User: How does this starting nanobody sit on its target, an RT0821/Lpp0805 family surface protein from Pseudomonadota?

Target: DDRDRMLAREAEYEAWERGPPGRPVKWRNPDNGRYGEIVADDYYDRGGQRCRNFYHRFYIDGRPETMRGTACRNPDGTWSQIG

Starting design: QVQLVESGGGLVQAGGSLRLSCAASGYTFSSFGMGWYRQAPGKERELVAGIVLEFDKTYYADSVKGRFTISRDNAKNTVYLQMNSLKPEDTAVYYCAASGDGDNYDDYWGQGTQVTVSS

A model of the two together, with the target as the first chain:
């Protein structure tokens, strides 16, 4: 669902940019009730960029899926997922 | 069917210690979302300590760092909060919480256990 993807990405950006370490950032699609949570860890430096490891757990038909990743803040203030 | 049951609260002198327990049933530990919150009279509920299994890390509110320790026992499906060097400002109802799972977006909450620290 395109709305799921949009909501999930918005929550990821919020978790990366403003999420306190260890505090979940949640999203839910009101059309279908699907939902997820993102947790970002502490910031760390990688080649002059601020980066965070994160986990995104979401539910499809009641079944959990967990995606792991790393995001880094670009010089222009946007975020890129590198892993 | 999910139940979180807190125990271990009570009255204690300032400087004392208490150990809270939260036994979970109907809920399997997940990568997110088990932790302790507290609410003092007239105040909003605040996160005290949490465990994030995906990072194998614990997180604490600044007001309790160095004094409180969260831990878990997976075999007993139980989360603990060891509270040392208690202060009167720690007086509150303490709640165990867990992230919603499956079809349930809303978090799960226990009924709470009162901690009262006298001076």
């Amino acid at each position: 669902d395109d709305r799921d993807r949009m909501l999930a990405r918005e929550a990821e950006y919020e978790a990366w940019e403003r999420g306190p370490p260890g505090r979940p950032v949640k999203w839910r699609n009101p059309d279908n009730g699907r939902y997820g949570e993102i947790v970002a860890d502490d910031y760390y430096d990688r080649g002059g960029q601020r980066c965070r490891n994160f986990y995104h757990r979401f539910y499809i038909d009641g079944r959990p899926e967990t995606m792991r990743g790393t995001a880094c803040r670009n010089p222009d203030g946007t975020w890129s997922q590198i892993g | 069917q999910v139940q979180l049951v807190e125990s271990g609260g009570g009255l204690v002198q300032a400087g004392g210690s208490l150990r809270l327990s939260c036994a979970a049933s109907g809920y399997t530990f997940s990568s997110f979302g088990m932790g302790w919150y507290r609410q003092a009279p007239g105040k909003e509920r605040e996160l005290v300590a949490g465990i994030v299994l995906e990072f194998d890390k614990t997180y604490y509110a600044d007001s309790v760092k160095g004094r409180f320790t969260i831990s878990r026992d997976n075999a007993k499906n139980t989360v603990y909060l060891q509270m040392n060097s208690l202060k009167p400002e720690d007086t509150a109802v303490y709640y165990c919480a867990a992230s919603g799972d499956g079809d349930n977006y809303d978090d799960y909450w226990g009924q709470g256990t009162q901690v009262t620290v006298s001076s």

Model: Its CDR1 and CDR2 loops cover the target's Val39 and Tyr55 and reach Asp41, while CDR3 lies along the target's Tyr35 and Lys26. All structures and outcomes here are computed, not measured. Numbering runs sequentially along each chain.

User: The first trial changes the binder's asparagine 104 to methionine, where the backbone hydrogen-bonds to target Tyr35. How does it compare with the start?

Model: It is predicted to bind worse. That bond survives, but binder Asp101 loses its own to Tyr35, and binder Phe32 leaves target Glu37, suggesting a shift in fit.

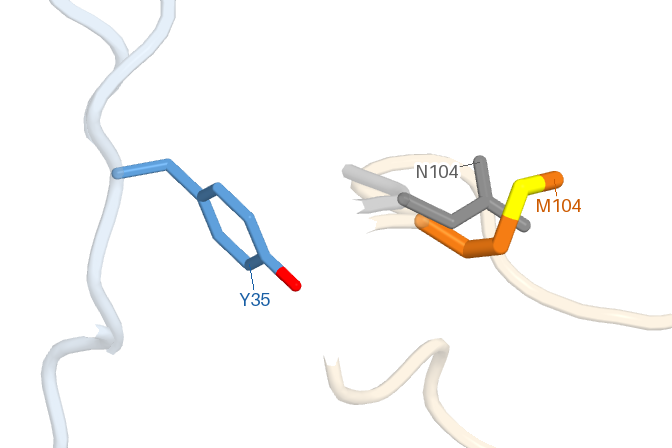
Asparagine 104 to methionine near target Tyr35, with the old side chain gray, the new one orange and target residues blue. Here and below, any dashes link polar atoms that lie close in one sampled model; the discussion ignores those that don't recur across predictions.

User: Next come threonine 28 to isoleucine, at a CDR1 site without steady contact, and asparagine 104 to tyrosine. Is this a worse binder?

Model: Yes, predicted binding is weaker. Ile28 finds no steady contact and Tyr104 keeps the backbone bond, but binder Asp101 again loses its bond to target Tyr35. Neither edit can be blamed alone.

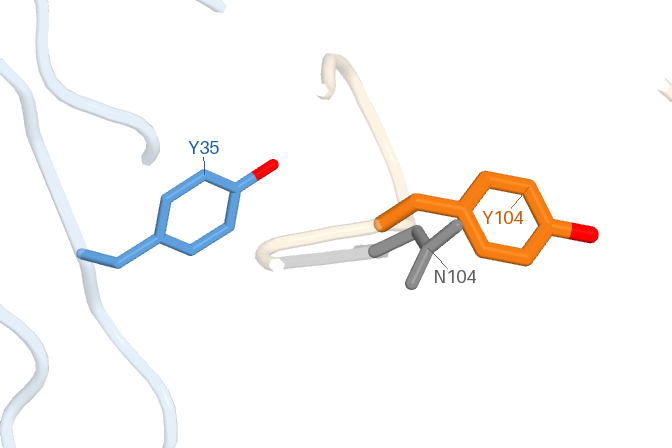
Asparagine 104 to tyrosine beside target Tyr35.

User: Binder Asp101 also rests against target Tyr59. Is aspartate 101 to isoleucine an improvement or a regression?

Model: A predicted regression. Ile101 loses both interactions and only grazes target Tyr35. A branched, hydrophobic side chain may not suit this loop's shape.

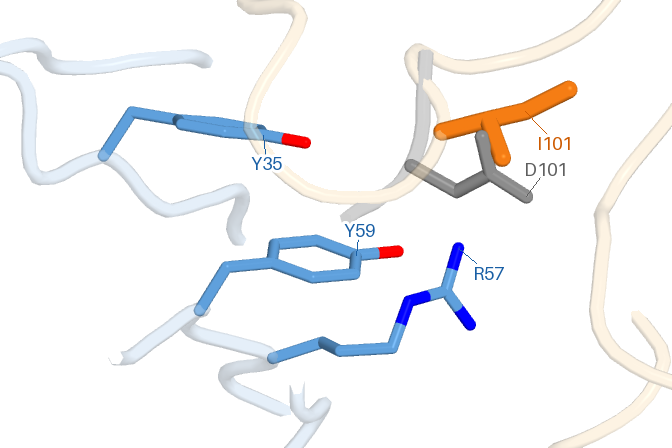
Aspartate 101 to isoleucine with target Tyr35, Arg57 and Tyr59.

User: The binder's own Tyr59, in CDR2, lies against target Pro21 and Gly22 and hydrogen-bonds to Asp41. How does tyrosine 59 to arginine compare?

Model: It is predicted to bind far worse, with no reliable placement on the target. Flexible arginine probably cannot replace a flat ring that both packs and donates a hydrogen bond.

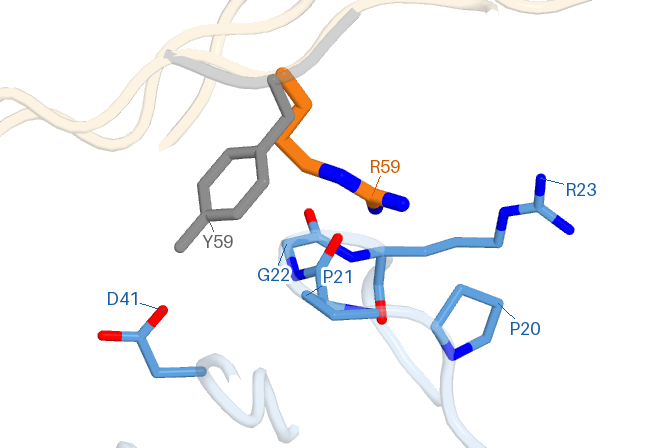
Tyrosine 59 to arginine, overlaid on the earlier pose, with target Pro21, Gly22 and Asp41.

User: In CDR3, Gly100 brushes target Tyr35 and Tyr59, while Tyr105 packs against target Lys26, Arg28 and Tyr35, with a backbone bond to Lys26. Is binding worse with glycine 100 to phenylalanine plus tyrosine 105 to phenylalanine?

Model: Yes, far worse in the prediction, and the pose is uncertain. Added bulk at 100 or the missing hydroxyl at 105 could be responsible.

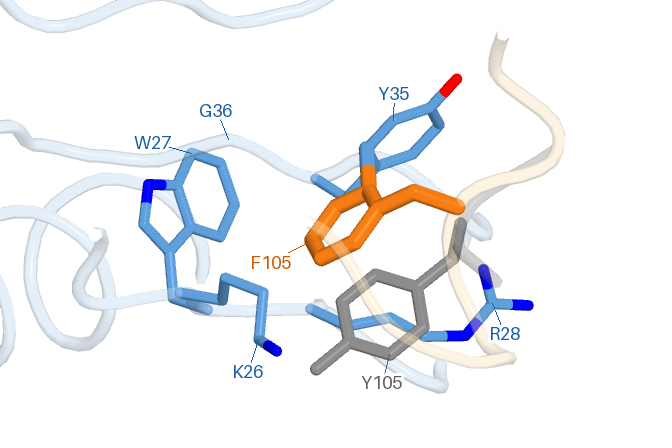
Tyrosine 105 to phenylalanine among target Lys26, Arg28 and Tyr35.

User: At that same packing site, is tyrosine 105 to aspartate alone an improvement or a regression?

Model: A large predicted regression, leaving no dependable pose. Despite the target's positive charges nearby, a short acid apparently cannot substitute for the ring's broad surface.

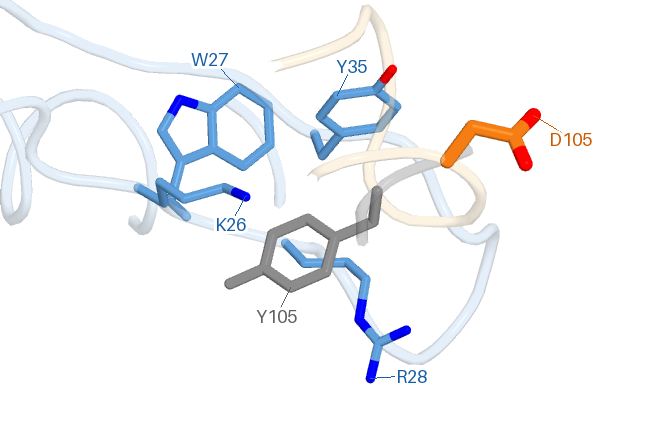
Tyrosine 105 to aspartate, overlaid on the earlier pose, with target Lys26, Arg28 and Tyr35.

User: Asp107 in CDR3 forms a salt bridge with target Lys26 but sits near the like-charged Glu37. How does aspartate 107 to isoleucine fare?

Model: Computed binding is far worse, with no convincing arrangement. The salt bridge probably outweighs any repulsion from target Glu37.

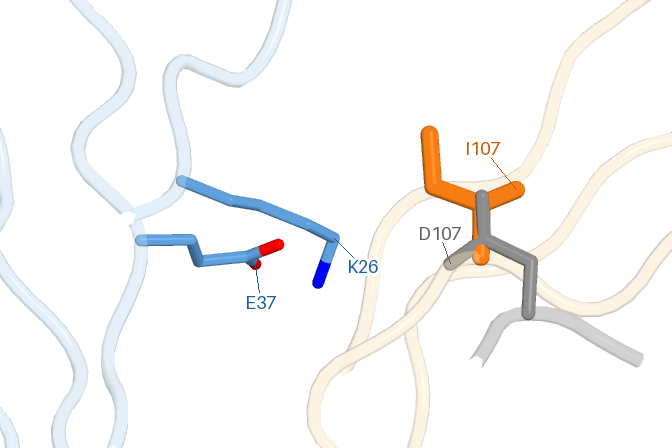
Aspartate 107 to isoleucine near target Lys26 and Glu37.

User: Phe32 in CDR1 contacts target Glu37, Val39, Tyr55 and Arg57. Phe55 in CDR2 contacts target Val39, Asp41 and Asn53 through Tyr55. Is binding worse with phenylalanine 32 to arginine and phenylalanine 55 to isoleucine?

Model: Yes, it is predicted to be much worse, and the binder cannot be placed reliably. Losing both rings likely uncovers the shared patch, though their separate costs are unknown.

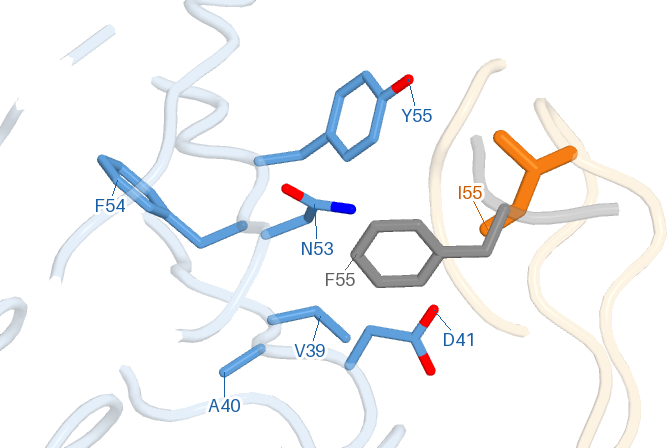
Phenylalanine 55 to isoleucine, overlaid on the earlier pose, with target Val39, Asp41 and Tyr55.

User: Back at the contacts with target Tyr35 and Lys26, is asparagine 104 to isoleucine with aspartate 107 to glutamine a gain or a loss?

Model: A large predicted loss, without a trustworthy pose. Neutral glutamine cannot form the salt bridge, which may explain it, but Ile104 could contribute.

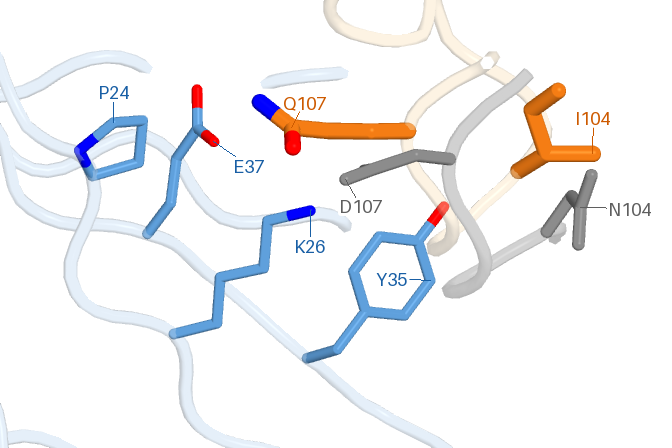
Aspartate 107 to glutamine and asparagine 104 to isoleucine with target Lys26, Tyr35 and Glu37.

User: Binder Gly102, like Asn104, bonds to target Tyr35 through the backbone. How does glycine 102 to aspartate with asparagine 104 to serine compare?

Model: It is expected to bind worse, so the start remains the current lead. Ser104 keeps its bond, but Asp102 only skims target Tyr35 and Tyr59, and binder Asp101 stops packing against the latter. The loop may need glycine's flexibility.

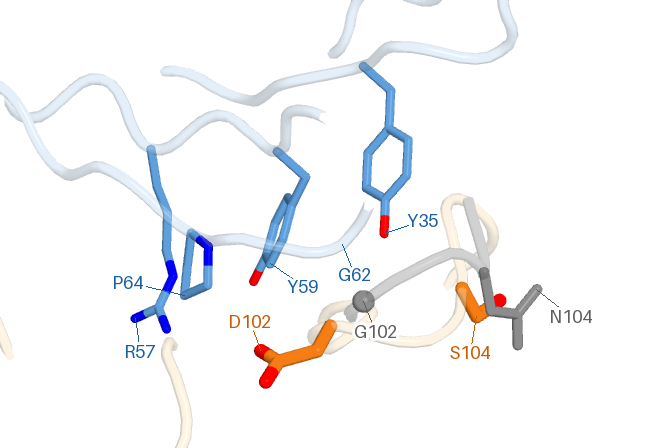
Glycine 102 to aspartate and asparagine 104 to serine near target Tyr35 and Tyr59.

User: Ser31 in CDR1 lightly touches target Arg57 and Thr66, as Asp103 in CDR3 does target Tyr35 and Gly62. Is binding worse after serine 31 to glutamine and aspartate 103 to asparagine?

Model: No, it is predicted to be better, and this becomes the current lead. Gln31 just brushes target Arg57, and Asn103 target Tyr35. Binder Gly100 gains a backbone bond to target Tyr59, while binder Asp101 loses its packing and Asn104 its bond. The pair may act indirectly by resettling CDR3.

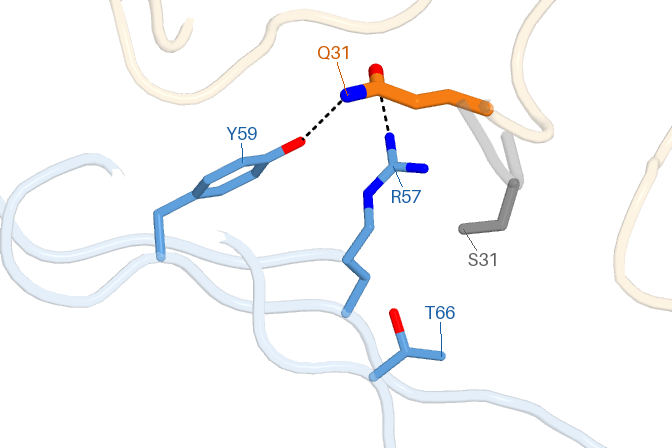
Serine 31 to glutamine with target Arg57, Tyr59 and Thr66.

User: Lys57 in CDR2 forms salt bridges with target Asp41 and Asp42. Is lysine 57 to arginine an improvement or a regression over the current lead?

Model: A predicted regression. Arginine keeps the same contacts, so they do not explain the difference.

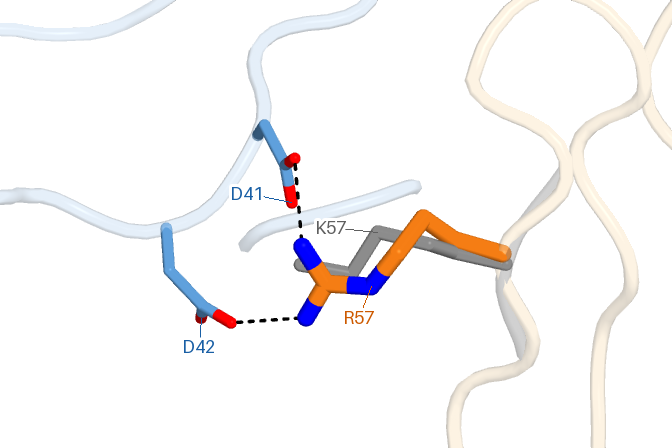
Lysine 57 to arginine beside target Asp41 and Asp42.

User: Binder Asn104 now only grazes target Tyr35. How does asparagine 104 to tyrosine do by itself?

Model: Modelled binding is far worse, and no clear pose emerges. With so little direct contact to lose, the ring may be disturbing the loop's shape.

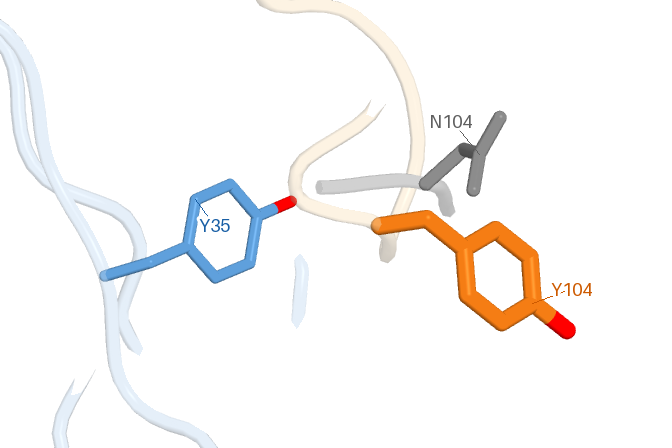
Asparagine 104 to tyrosine near target Tyr35.

User: Is the binder worse after glycine 100 to tyrosine, at the new backbone bond to target Tyr59?

Model: Yes, much worse by prediction, with its placement unresolved. This position may lack room for a ring or need backbone angles that favor glycine, consistent with the earlier pair containing Phe100.

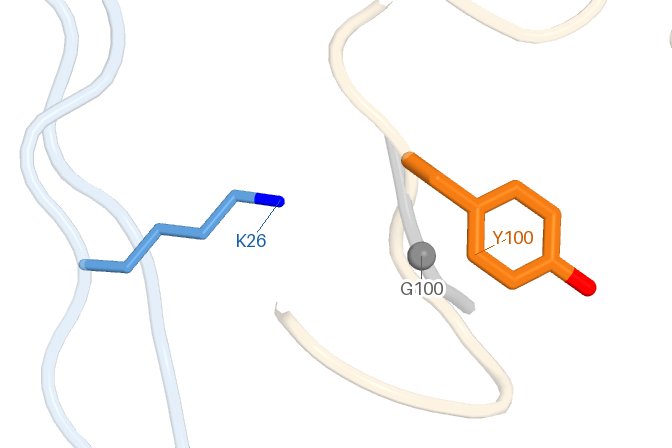
Glycine 100 to tyrosine with target Lys26.

User: Ser99 in CDR3 hydrogen-bonds to target Glu37, and binder Lys57 pairs with the two aspartates. Is lysine 57 to serine with serine 99 to glycine a step forward or back?

Model: A large step back in predicted binding, with no credible pose. Removing polar anchors from two loops is the likely cause, though neither edit is isolated.

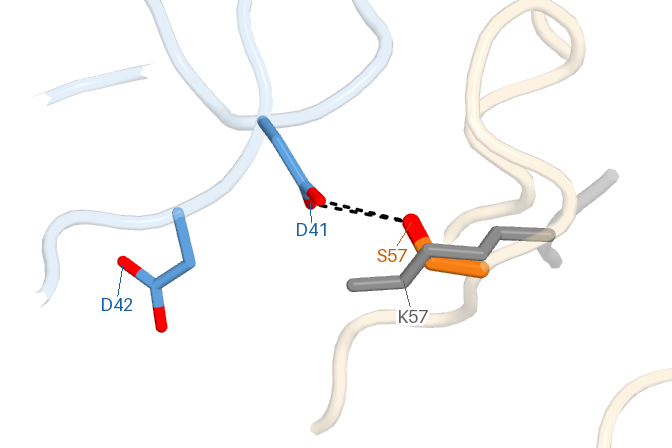
Lysine 57 to serine near target Asp41 and Asp42.

User: Gly33 in CDR1 has no steady target contact. How does glycine 33 to serine compare with the current lead?

Model: It is predicted to bind better and is carried forward. Ser33 only brushes target Pro24, but packing shifts elsewhere. Binder Leu47, Phe55 and Tyr59 gain target Gly22, Arg68 and Val39 respectively, while binder Val52, Glu54 and Phe55 lose target Gly22, Tyr55 and Val39. The benefit probably comes from this reseating.

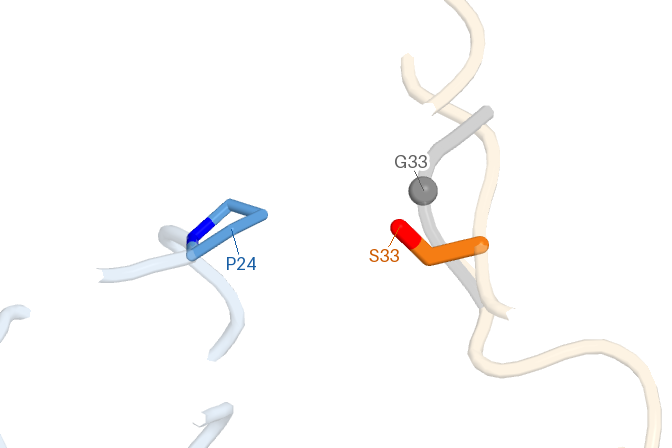
Glycine 33 to serine beside target Pro24.

User: Binder Phe32 still lies against target Glu37, Val39, Tyr55 and Arg57. Does phenylalanine 32 to tyrosine make binding worse?

Model: Yes, far worse as computed. Tyr32 loses those contacts and merely grazes target Tyr59, and the preceding packing shifts reverse. The site seems unable to accommodate the extra hydroxyl.

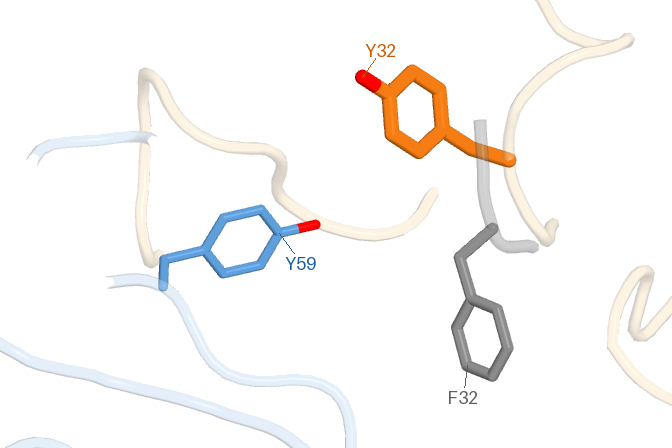
Phenylalanine 32 to tyrosine near target Tyr59, with the old binder overlaid on the new pose.

User: Binder Asn103 makes only glancing contact with target Tyr35. Is reverting asparagine 103 to aspartate an improvement or a regression?

Model: Neither; predicted binding is on par, and the current lead keeps Asn103. Asp103 skims target Tyr35 and Gly62, and binder Asp101 loses its backbone bond. This hints that Gln31 matters more in the earlier pair, although Ser33 is now present too.

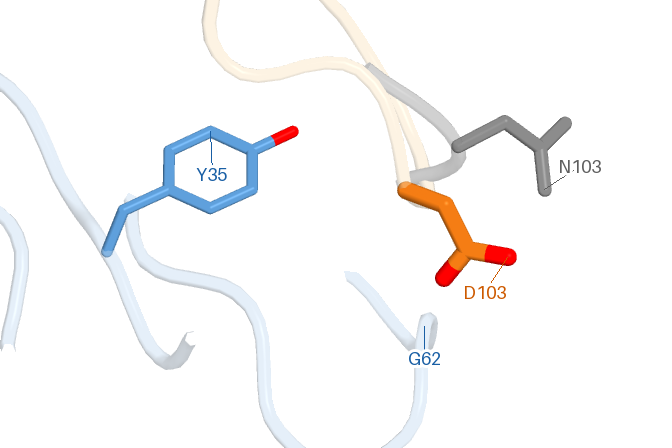
Asparagine 103 to aspartate with target Tyr35 and Gly62.

User: In the current lead, Asn104 again has its backbone bond to target Tyr35. How does asparagine 104 to tyrosine compare here?

Model: It is predicted to bind worse. Tyr104 keeps only faint contact with target Tyr35, and binder Asp101 loses its bond there too, again suggesting a disturbed loop.

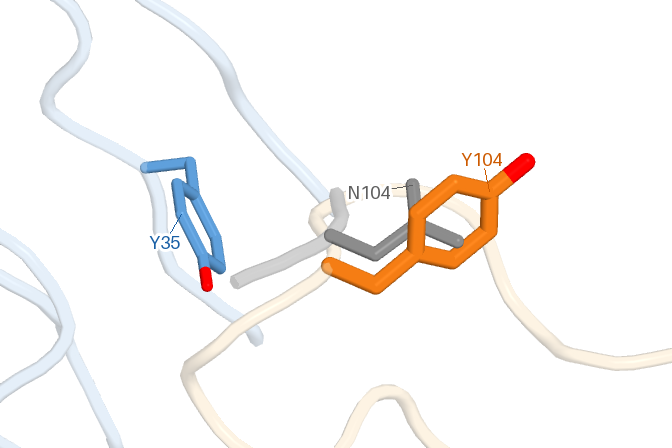
Asparagine 104 to tyrosine alongside target Tyr35.

User: Which design comes out best overall?

Model: The one carrying serine 31 to glutamine, glycine 33 to serine and aspartate 103 to asparagine. Its predicted binding is far better than the start's, and its interface is modelled with confidence.

Final design: QVQLVESGGGLVQAGGSLRLSCAASGYTFSQFSMGWYRQAPGKERELVAGIVLEFDKTYYADSVKGRFTISRDNAKNTVYLQMNSLKPEDTAVYYCAASGDGNNYDDYWGQGTQVTVSS

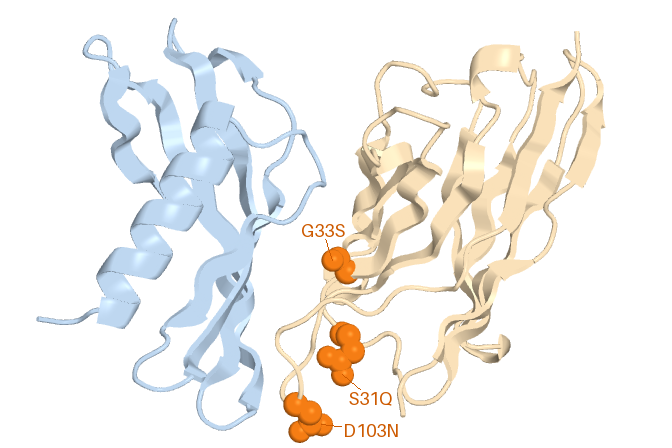
The final complex, with the target pale blue, the binder pale orange and side chains that differ from the start as orange spheres.

User: What does this target want from a binder?

Model: The predictions favor aromatic packing: phenylalanine at binder position 32 over target Val39 and Tyr55, tyrosine at 59 against target Pro21 and Gly22, and tyrosine at 105 across target Lys26, Arg28 and Tyr35. Binder Phe55 also packs, though its importance is not isolated.

They favor polar partners around those rings, with binder Asp107 facing target Lys26, binder Lys57 facing target Asp41, and probably binder Ser99 facing target Glu37. In the final model, the framework's Tyr37 and Leu47 also meet target Arg23, and its Lys65 pairs with target Asp42.

CDR3 does best with Gly100, Asp101, Gly102 and Asn104, which support backbone bonds to target Tyr35 and Tyr59. The predictions argue against adding bulk there, removing the rings or neutralizing the salt bridges, and even conservative swaps at binder positions 32 and 57 carry a cost. The predicted gains come from neutral polar side chains at lightly contacting positions, with the main anchors left intact.